Designing an antibody Fv against a glyoxalase-family protein

A helix glutamate, with lysines just before it and arginines just after, marks this site on a glyoxalase/fosfomycin resistance/dioxygenase domain-containing protein from Eubacteriales. All structures and binding outcomes here come from computation, and none has been measured.

Target sequence, possibly one domain of the protein: MEFMIQLYVSNAEEAIALYKEAFDAELKCIDYTPERTVLHSEIEAYGQKIAIATAEDTPVTGTVFQIDVKMKKEEDVRRAYEILKEDSVVNVPLGPCFFSPCMVDFVDKFKVRWCLFVI

Starting Fv: VH: EVQLVESGGGLVQPGGSLRLSCAASGFTFSRYFMHWVRQAPGKGLEWVAYILPADGYAYYADSVKGRFTISADTSKNTAYLQMNSLRAEDTAVYYCARQPFSIKHRGLDYWGQGTLVTVSS VL: DIQMTQSPSSLSASVGDRVTITCRASQSIDSDLAWYQQKPGKAPKLLIYSASSLQSGVPSRFSGSRSGTDFTLTISSLQPEDFATYYCQQGDSNPDTFGQGTKVEIK

Backbone model:
């Protein structure tokens, strides 16, 4: 059994491009609707996939869910956040915390909530 | 197209200071980790420090920690190495180098020509 | 700090020879290993990154491989321009560290 996160965002092609850069990911597949929105896509980083599709409604950030990304080095956290930080809302600023020498918790421009960190 | 040009090397007495510059062009400077690597005459390569210009995060080799400060000015696309309390063993050619914009790539894809620092009485 | 031990420290070879240089890490570094070529008076040039990925513009006679903590640079058919010193470098853990170098000379 394997789990995969499915993201629904207002501009899926822009989100795919941004997440590919932030996580050095590879686009594995993409399918379009007749209206040229993204019906389904998958990006892969370090053997793990995230699915991305165009939202039918305006996306909102809920209170139940966030994506935690455990990264290898502080430089990876800082690079990914530099890419994702534009038009974001920061919950916990980039820096040390009780469980990590370098973490950031934020909501990106697509309303996806991330926690990027190292151990 | 990518270019890195070091400057600021020279002769200095022990205990002295120098500031090296690495002028960068041909890429989005603020996003790439910039490294300093040195090579003593007839010896191998020794890593010195790196910086992410966008946020100022830096890391140093133990041999230079407390004496050297790496910095960056994103408005000038330039990285700097402030070297204080210089010792004879700091005599080397100092290279600046760029780390690619990739988490899978930990190597240094572009290097400057180097600038010589000589620490001698 | 992770120690990177290269062998041999030098070797002599003829044009057309197959050349193999090894680099051993003192602990696991995954595939975070790069190979550089340096000619006298010049800056190092990246050849291989991620243990086995060929840098753009580098001839295909260069290849890299990994077995555990042992890493190998191979030149399949040595050319006159390949006489140089070669360095490995790990980027898995700070501080970055280099091997001591391997000088490849004309026999």
């Amino acid at each position: 059994m394997e789990f995969m996160i499915q993201l629904y965002v207002s501009n899926a092609e822009e989100a795919i491009a941004l997440y590919k850069e932030a996580f050095d990911a590879e686009l594995k597949c993409i399918d379009y609707t007749p209206e040229r929105t993204v019906l389904h896509s998958e990006i892969e980083a370090y053997g793990q996939k995230i699915a991305i599709a165009t939202a039918e409604d305006t996306p909102v950030t809920g209170t139940v869910f966030q994506i935690d990304v455990k990264m290898k080095k502080e430089e990876d956290v800082r690079r990914a956040y530099e890419i994702l930080k534009e038009d974001s809302v920061v919950n916990v600023p980039l820096g040390p915390c009780f469980f990590s020498p370098c973490m950031v918790d934020f909501v990106d421009k697509f309303k996806v909530r991330w926690c990027l960190f190292v151990i | 197209e990518v270019q890195l040009v070091e400057s600021g090397g020279g002769l200095v007495q022990p205990g002295g200071s120098l500031r090296l510059s690495c002028a960068a062009s041909g890429f989005t400077f603020s996003r790439y980790f910039m490294h300093w690597v040195r090579q003593a005459p007839g010896k191998g390569l020794e890593w010195v420090a790196y910086i992410l210009p966008a946020d100022g995060y830096a890391y140093y080799a133990d041999s230079v920690k407390g004496r050297f400060t790496i910095s960056a000015d994103t408005s000038k696309n330039t990285a700097y190495l402030q070297m204080n309390s210089l010792r004879a063993e700091d005599t080397a050619v100092y290279y600046c180098a760029r780390q690619p914009f990739s988490i899978k790539h930990r190597g240094l894809d572009y290097w400057g020509q180097g600038t010589l620092v000589t620490v001698s009485s | 700090d992770i120690q990177m031990t290269q062998s041999p420290s030098s070797l002599s070879a003829s044009v057309g020879d197959r050349v193999t240089i090894t680099c051993r890490a003192s602990q696991s570094i995954d595939s975070d290993l790069a190979w550089y070529q340096q000619k006298p008076g010049k800056a190092p040039k990246l050849l291989i990154y991620s243990a086995s990925s060929l840098q753009s513009g580098v001839p295909s006679r260069f290849s890299g491989s990994r077995s555990g903590t042992d890493f190998t640079l191979t030149i399949s058919s040595l050319q006159p321009e390949d006489f140089a010193t070669y360095y490995c470098q790990q980027g898995d853990s700070n501080p970055d560290t280099f091997g001591q170098g391997t000088k490849v000379e004309i026999k």

Residues are numbered sequentially along each chain, not by an antibody convention. That glutamate, target E75, initially meets heavy-chain F33, Q99 and R106, while the light chain faces target K72 and K73. Each trial makes one mutation in the working design, the best so far, and is compared with it.

What happens when heavy-chain F101E puts an acid in place of an aromatic ring in CDR-H3?

Prediction: The mutation is computed to be unfavorable. The phenylalanine rests against target E21, R79 and I83, whereas the glutamate variant cannot be placed with confidence. Losing a broad nonpolar surface is a plausible cost, and the starting sequence remains the working design.

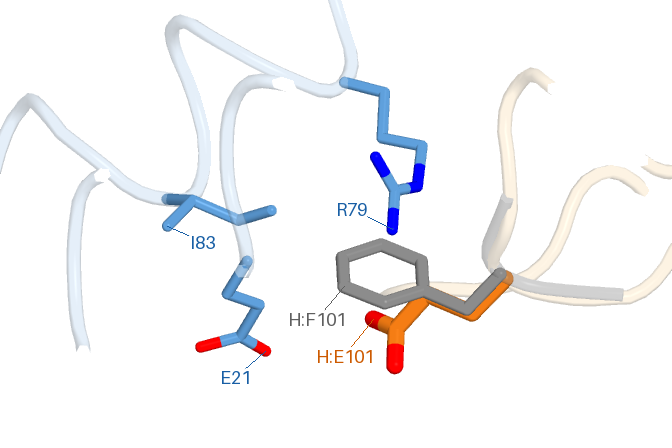
Heavy-chain F101E with target E21, R79 and I83, showing the old side chain in gray, the new one in orange and target residues in blue. Throughout, dashed lines are the polar contacts of just the one model drawn; the description keeps to bonds found in a majority of the models.

How does the design fare with heavy-chain R106W, further along CDR-H3?

Prediction: This change is computed to be unfavorable, so arginine stays. Although close to the like charge of target K73, it forms salt bridges with target E75 and D76. Tryptophan cannot pair with those charges, which may explain the result, but its own position is uncertain.

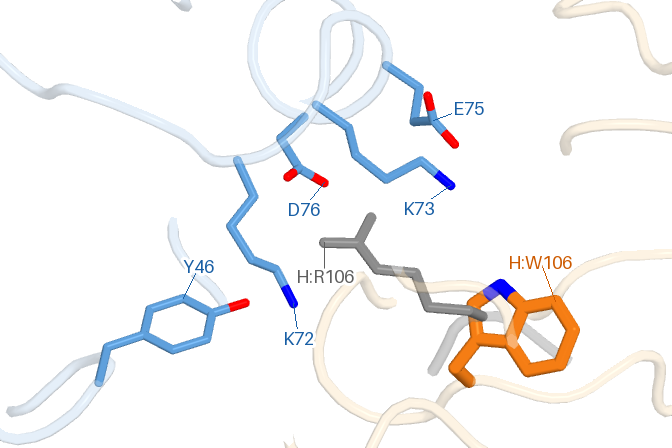
Heavy-chain R106W with target Y46, K72, K73, E75 and D76.

What does heavy-chain H105I do in the same loop?

Prediction: Isoleucine is computed to be favorable and enters the working design. Neither residue touches the target consistently, so the effect may be indirect, perhaps through loop shape. Heavy-chain Y50 gains packing and a hydrogen bond with target E75, while heavy-chain Q99 loses its bond to that glutamate. Heavy-chain F101 trades contact with target E21 for E82, and heavy-chain I103 leaves target R79.

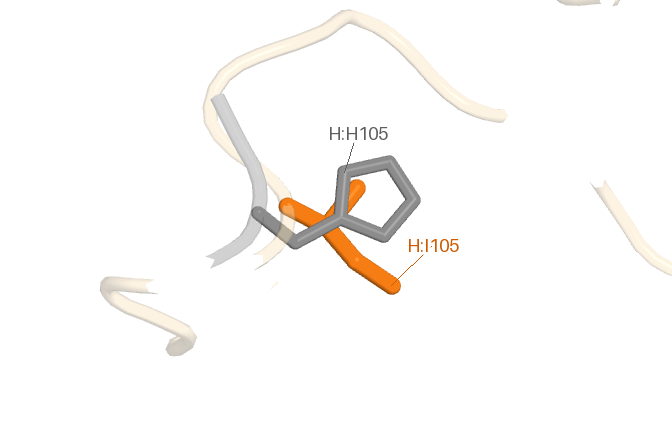
Heavy-chain H105I, with no target residue near enough to draw.

What follows when heavy-chain F101L exchanges the CDR-H3 ring for a branched side chain?

Prediction: The exchange is computed to be strongly unfavorable and is dropped. Phenylalanine now lies against target R79, E82 and I83, and no reliable arrangement emerges for leucine. Being hydrophobic appears insufficient here, so the size or flatness of the ring may matter.

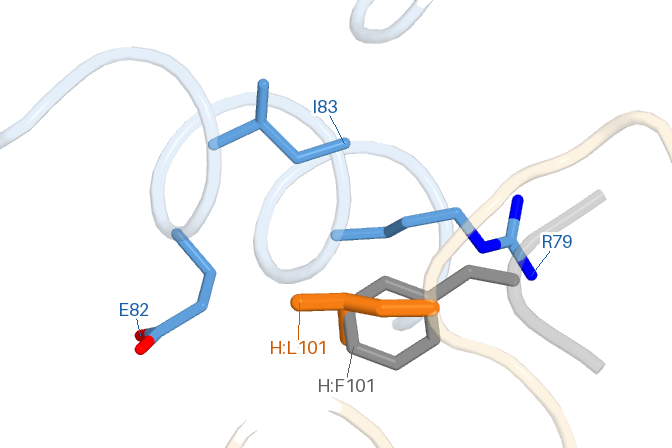
Heavy-chain F101L with target R79, E82 and I83.

In CDR-H2, what is the effect of heavy-chain L52M?

Prediction: This mutation is computed to be favorable and is carried forward. Leucine touches target R78, and methionine keeps that contact while also reaching target E82. Its longer, unbranched side chain probably suits the span between these residues, which lie about a helical turn apart.

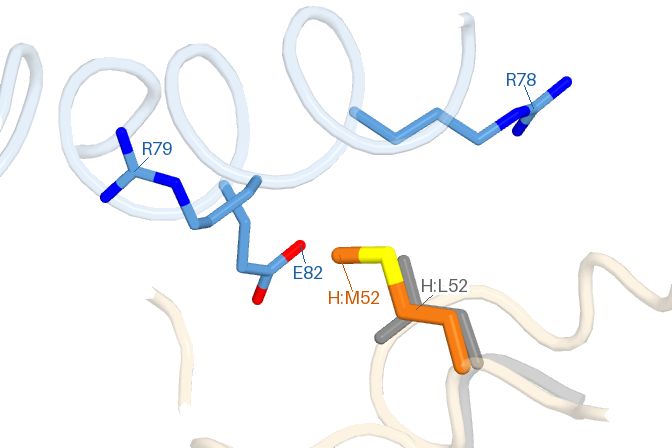
Heavy-chain L52M with target R78, R79 and E82.

How does adding a positive charge to CDR-H3 through heavy-chain Q99R turn out?

Prediction: Arginine is computed to be favorable and joins the working design. Glutamine has no stable target contact by this stage, whereas arginine forms a salt bridge with target E75, apparently outweighing its closeness to target K73. Heavy-chain R106 also pairs with target E75 while nearing the like charge of target K72, and heavy-chain D55 settles against target R78. In exchange, hydrogen bonds from heavy-chain Y57 to target E74 and from light-chain N94 to target E75 disappear, as does a salt bridge from light-chain D96 to target K73.

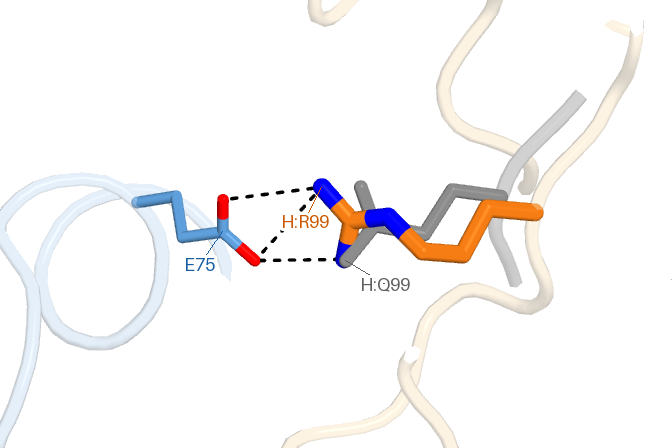
Heavy-chain Q99R with target E75.

What does heavy-chain F101L do in this updated background?

Prediction: Again it is computed to be strongly unfavorable. Phenylalanine covers target R79, E82 and I83 and makes a backbone hydrogen bond to that arginine, while leucine retains only the packing against R79. Heavy-chain S102 and I103 also lose hydrogen bonds to target D24, suggesting that the ring helps seat the loop. Phenylalanine stays.

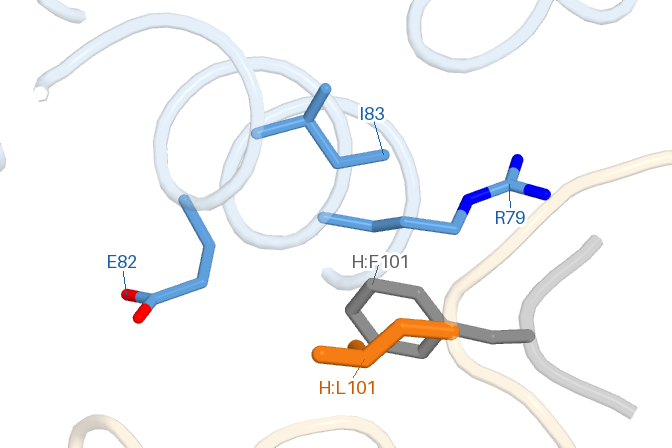
Heavy-chain F101L beside target R79, E82 and I83.

At the next CDR-H3 position, what comes of heavy-chain S102R?

Prediction: The trial is computed to be about neutral, and serine is retained. Its hydrogen bond to target D24 becomes a salt bridge with added packing, but heavy-chain I103 loses its backbone hydrogen bond to target Y46. The gain and loss may cancel.

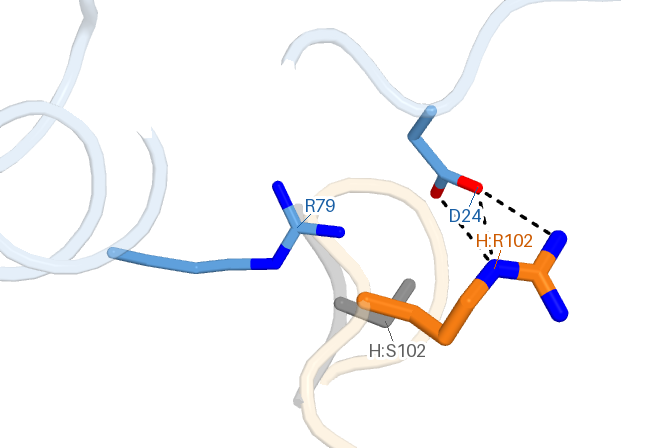
Heavy-chain S102R with target D24 and R79.

What if heavy-chain D55E lengthens an acidic side chain in CDR-H2?

Prediction: The longer acid is computed to be unfavorable and is not kept. Both versions lie against target R78 and form a salt bridge with it, but neighboring heavy-chain A54 loses touch with target E82. Accommodating the extra methylene may displace the loop.

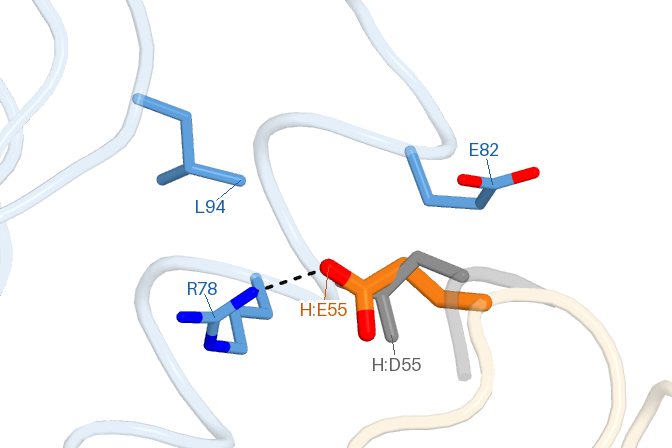
Heavy-chain D55E with target R78, E82 and L94.

How does the design respond to heavy-chain R99Y in CDR-H3?

Prediction: Tyrosine is computed to be strongly unfavorable, so arginine remains. A neutral ring cannot reproduce the salt bridge to target E75, and its bulk may fit poorly. Both explanations are tentative because the variant has no dependable modelled placement.

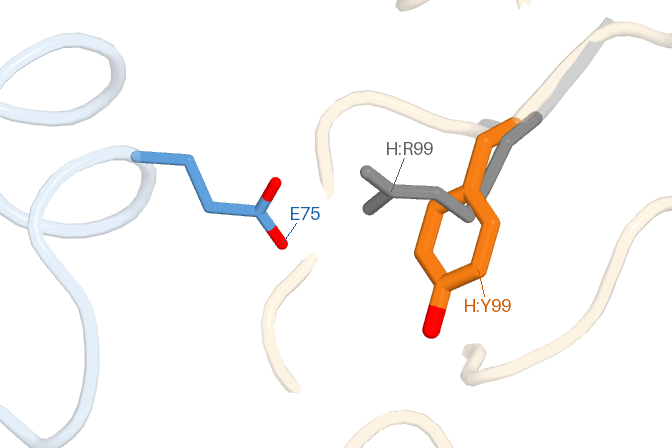
Heavy-chain R99Y with target E75.

What does heavy-chain F101E yield when made in the current working design?

Prediction: Here the mutation is computed to be strongly unfavorable and is discarded. Glutamate preserves the backbone hydrogen bond and packing with target R79 but gives up target E82 and I83. As with leucine, reduced coverage of the helix is a likely cause, and a salt bridge gained between light-chain D96 and target K73 does not compensate.

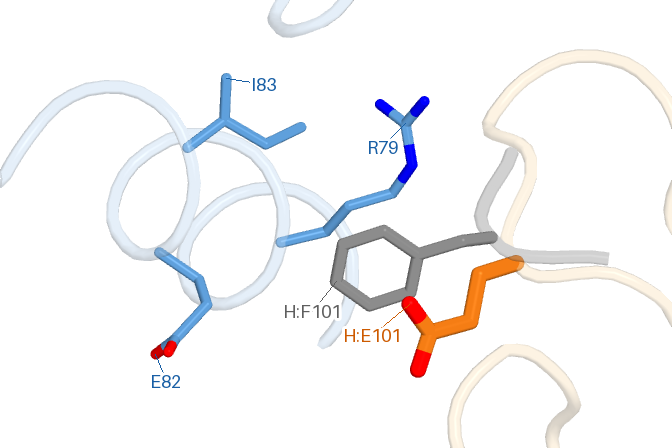
Heavy-chain F101E with target R79, E82 and I83.

In CDR-H1, what results from heavy-chain R31H?

Prediction: Histidine is computed to be unfavorable, leaving the working design unchanged. Arginine forms a salt bridge with target E21, while histidine finds no lasting partner. Shorter and mostly uncharged at neutral pH, it probably lacks the reach and charge for that pairing.

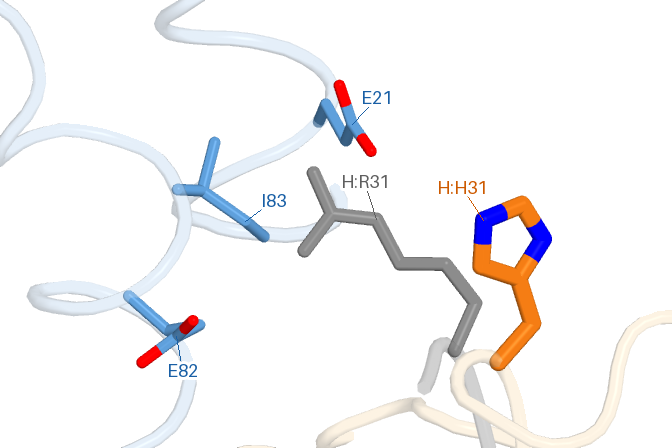
Heavy-chain R31H with target E21, E82 and I83.

What is the effect of light-chain S31N in CDR-L1?

Prediction: This swap is computed to make little difference and is not adopted. Neither small polar residue engages the target steadily, even though the flanking light-chain D30 and D32 pair with target K72.

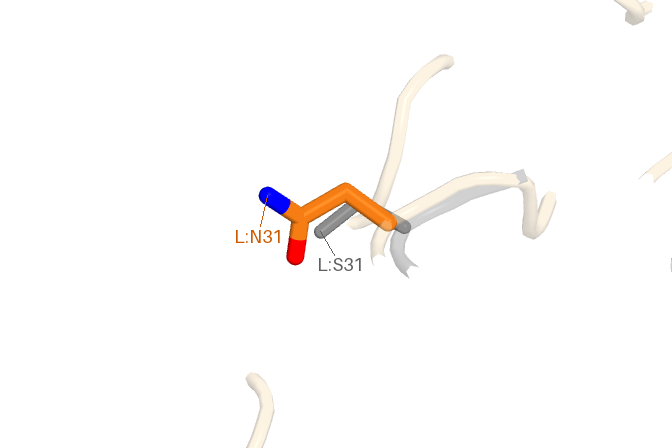
Light-chain S31N, with no target residue near enough to draw.

What happens when heavy-chain Y57Q replaces a CDR-H2 ring with an amide?

Prediction: The replacement is computed to be unfavorable, and tyrosine stays. Its ring lies against target E74 and R78, whereas glutamine contacts only R78, adding a hydrogen bond there. Heavy-chain Y59 picks up target E74, but heavy-chain D55 loses its packing against target R78. The new interactions seem not to repay the lost packing.

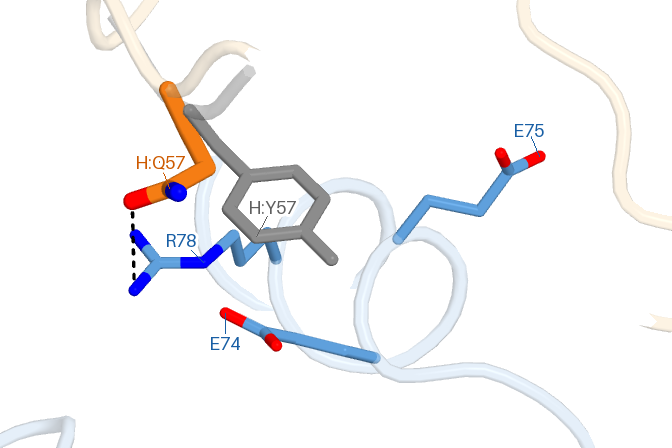
Heavy-chain Y57Q with target E74, E75 and R78.

How does heavy-chain I103W, in the middle of CDR-H3, fare?

Prediction: Tryptophan is computed to be unfavorable and is set aside. Isoleucine nestles among target F23, D24, Y46 and D76, with backbone hydrogen bonds to D24 and Y46. Tryptophan reaches target M71 and R79 but loses F23 and the bond to Y46. Heavy-chain K104 also loses its hydrogen bond to the target D24 backbone, and light-chain D32 its salt bridge to target K72, suggesting that the bulk disturbs the wider fit.

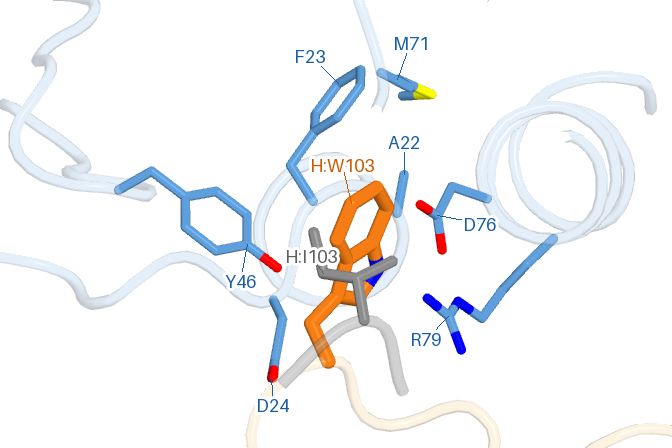
Heavy-chain I103W with nearby target residues including F23, D24, Y46, M71, D76 and R79.

What does heavy-chain F33Q do in CDR-H1?

Prediction: This mutation is computed to be strongly unfavorable, so phenylalanine is kept. Its packing against target E75 gives way to a hydrogen bond from glutamine. Among other shifts, heavy-chain M52 and F101 both lose target E82, so the ring may help hold the neighboring loops against the helix.

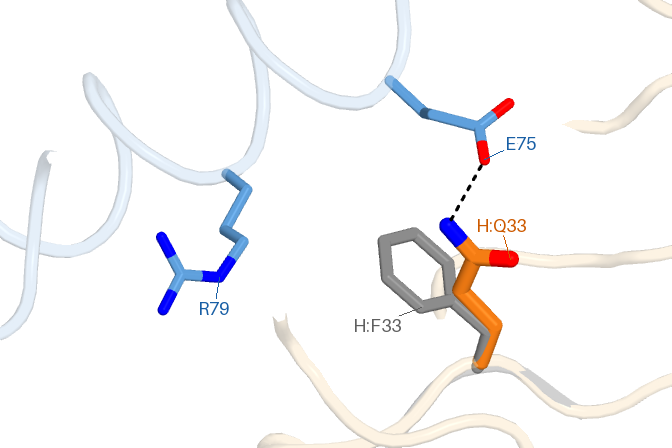
Heavy-chain F33Q with target E75 and R79.

What comes of heavy-chain I103F in CDR-H3?

Prediction: Phenylalanine is computed to be unfavorable, and isoleucine remains. The ring preserves the isoleucine's contacts and adds target R79, so the contacts do not explain the result. Taken with tryptophan, it suggests a preference for a compact aliphatic side chain.

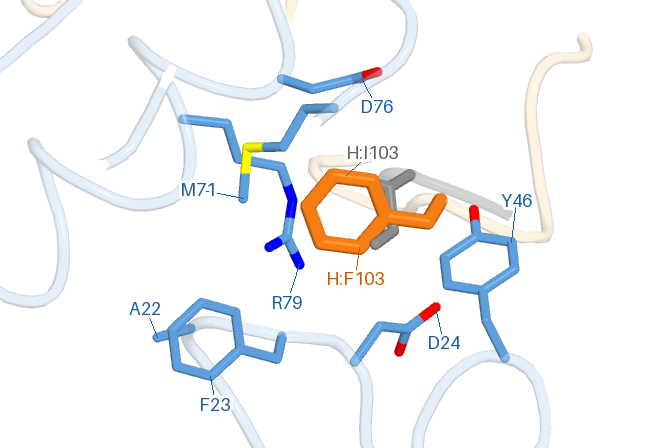
Heavy-chain I103F with nearby target residues including F23, D24, Y46, D76 and R79.

The best design overall carries heavy-chain L52M/Q99R/H105I. Together these mutations are computed to be strongly favorable relative to the start, with moderate confidence in the predicted interface.

Final Fv: VH: EVQLVESGGGLVQPGGSLRLSCAASGFTFSRYFMHWVRQAPGKGLEWVAYIMPADGYAYYADSVKGRFTISADTSKNTAYLQMNSLRAEDTAVYYCARRPFSIKIRGLDYWGQGTLVTVSS VL: DIQMTQSPSSLSASVGDRVTITCRASQSIDSDLAWYQQKPGKAPKLLIYSASSLQSGVPSRFSGSRSGTDFTLTISSLQPEDFATYYCQQGDSNPDTFGQGTKVEIK

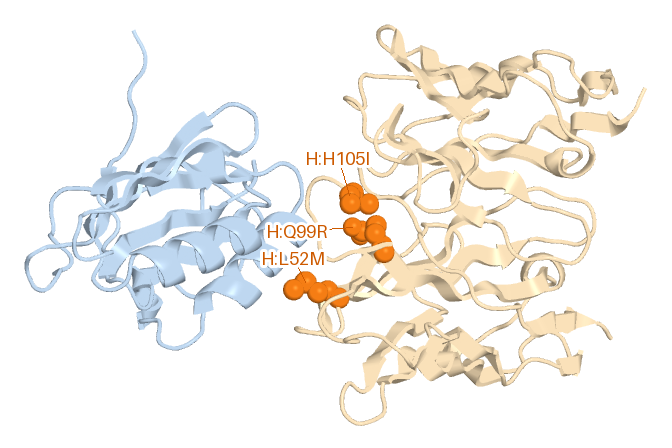
The whole final complex, with the target in pale blue, the binder in pale orange and the heavy-chain L52M/Q99R/H105I side chains as orange spheres.

Against this target, the predictions favor broad packing along the helix from E74 to I83. That means aromatic rings at heavy-chain 33, 57 and 101, with a flexible methionine at heavy-chain 52. They also favor isoleucine at heavy-chain 103, beside target F23, D24 and Y46, and at heavy-chain 105, where the benefit appears indirect.

The preferred charges complement the target: arginines at heavy-chain 31, 99 and 106 facing target E21, E75 and D76, and a short aspartate at heavy-chain 55 facing target R78. Light-chain D30, D32 and D92 pair with target K72, though no trial tests them. The predictions argue against removing those arginines, lengthening heavy-chain D55, enlarging heavy-chain I103 to an aromatic, or giving up the helix-facing rings, even in return for a new hydrogen bond.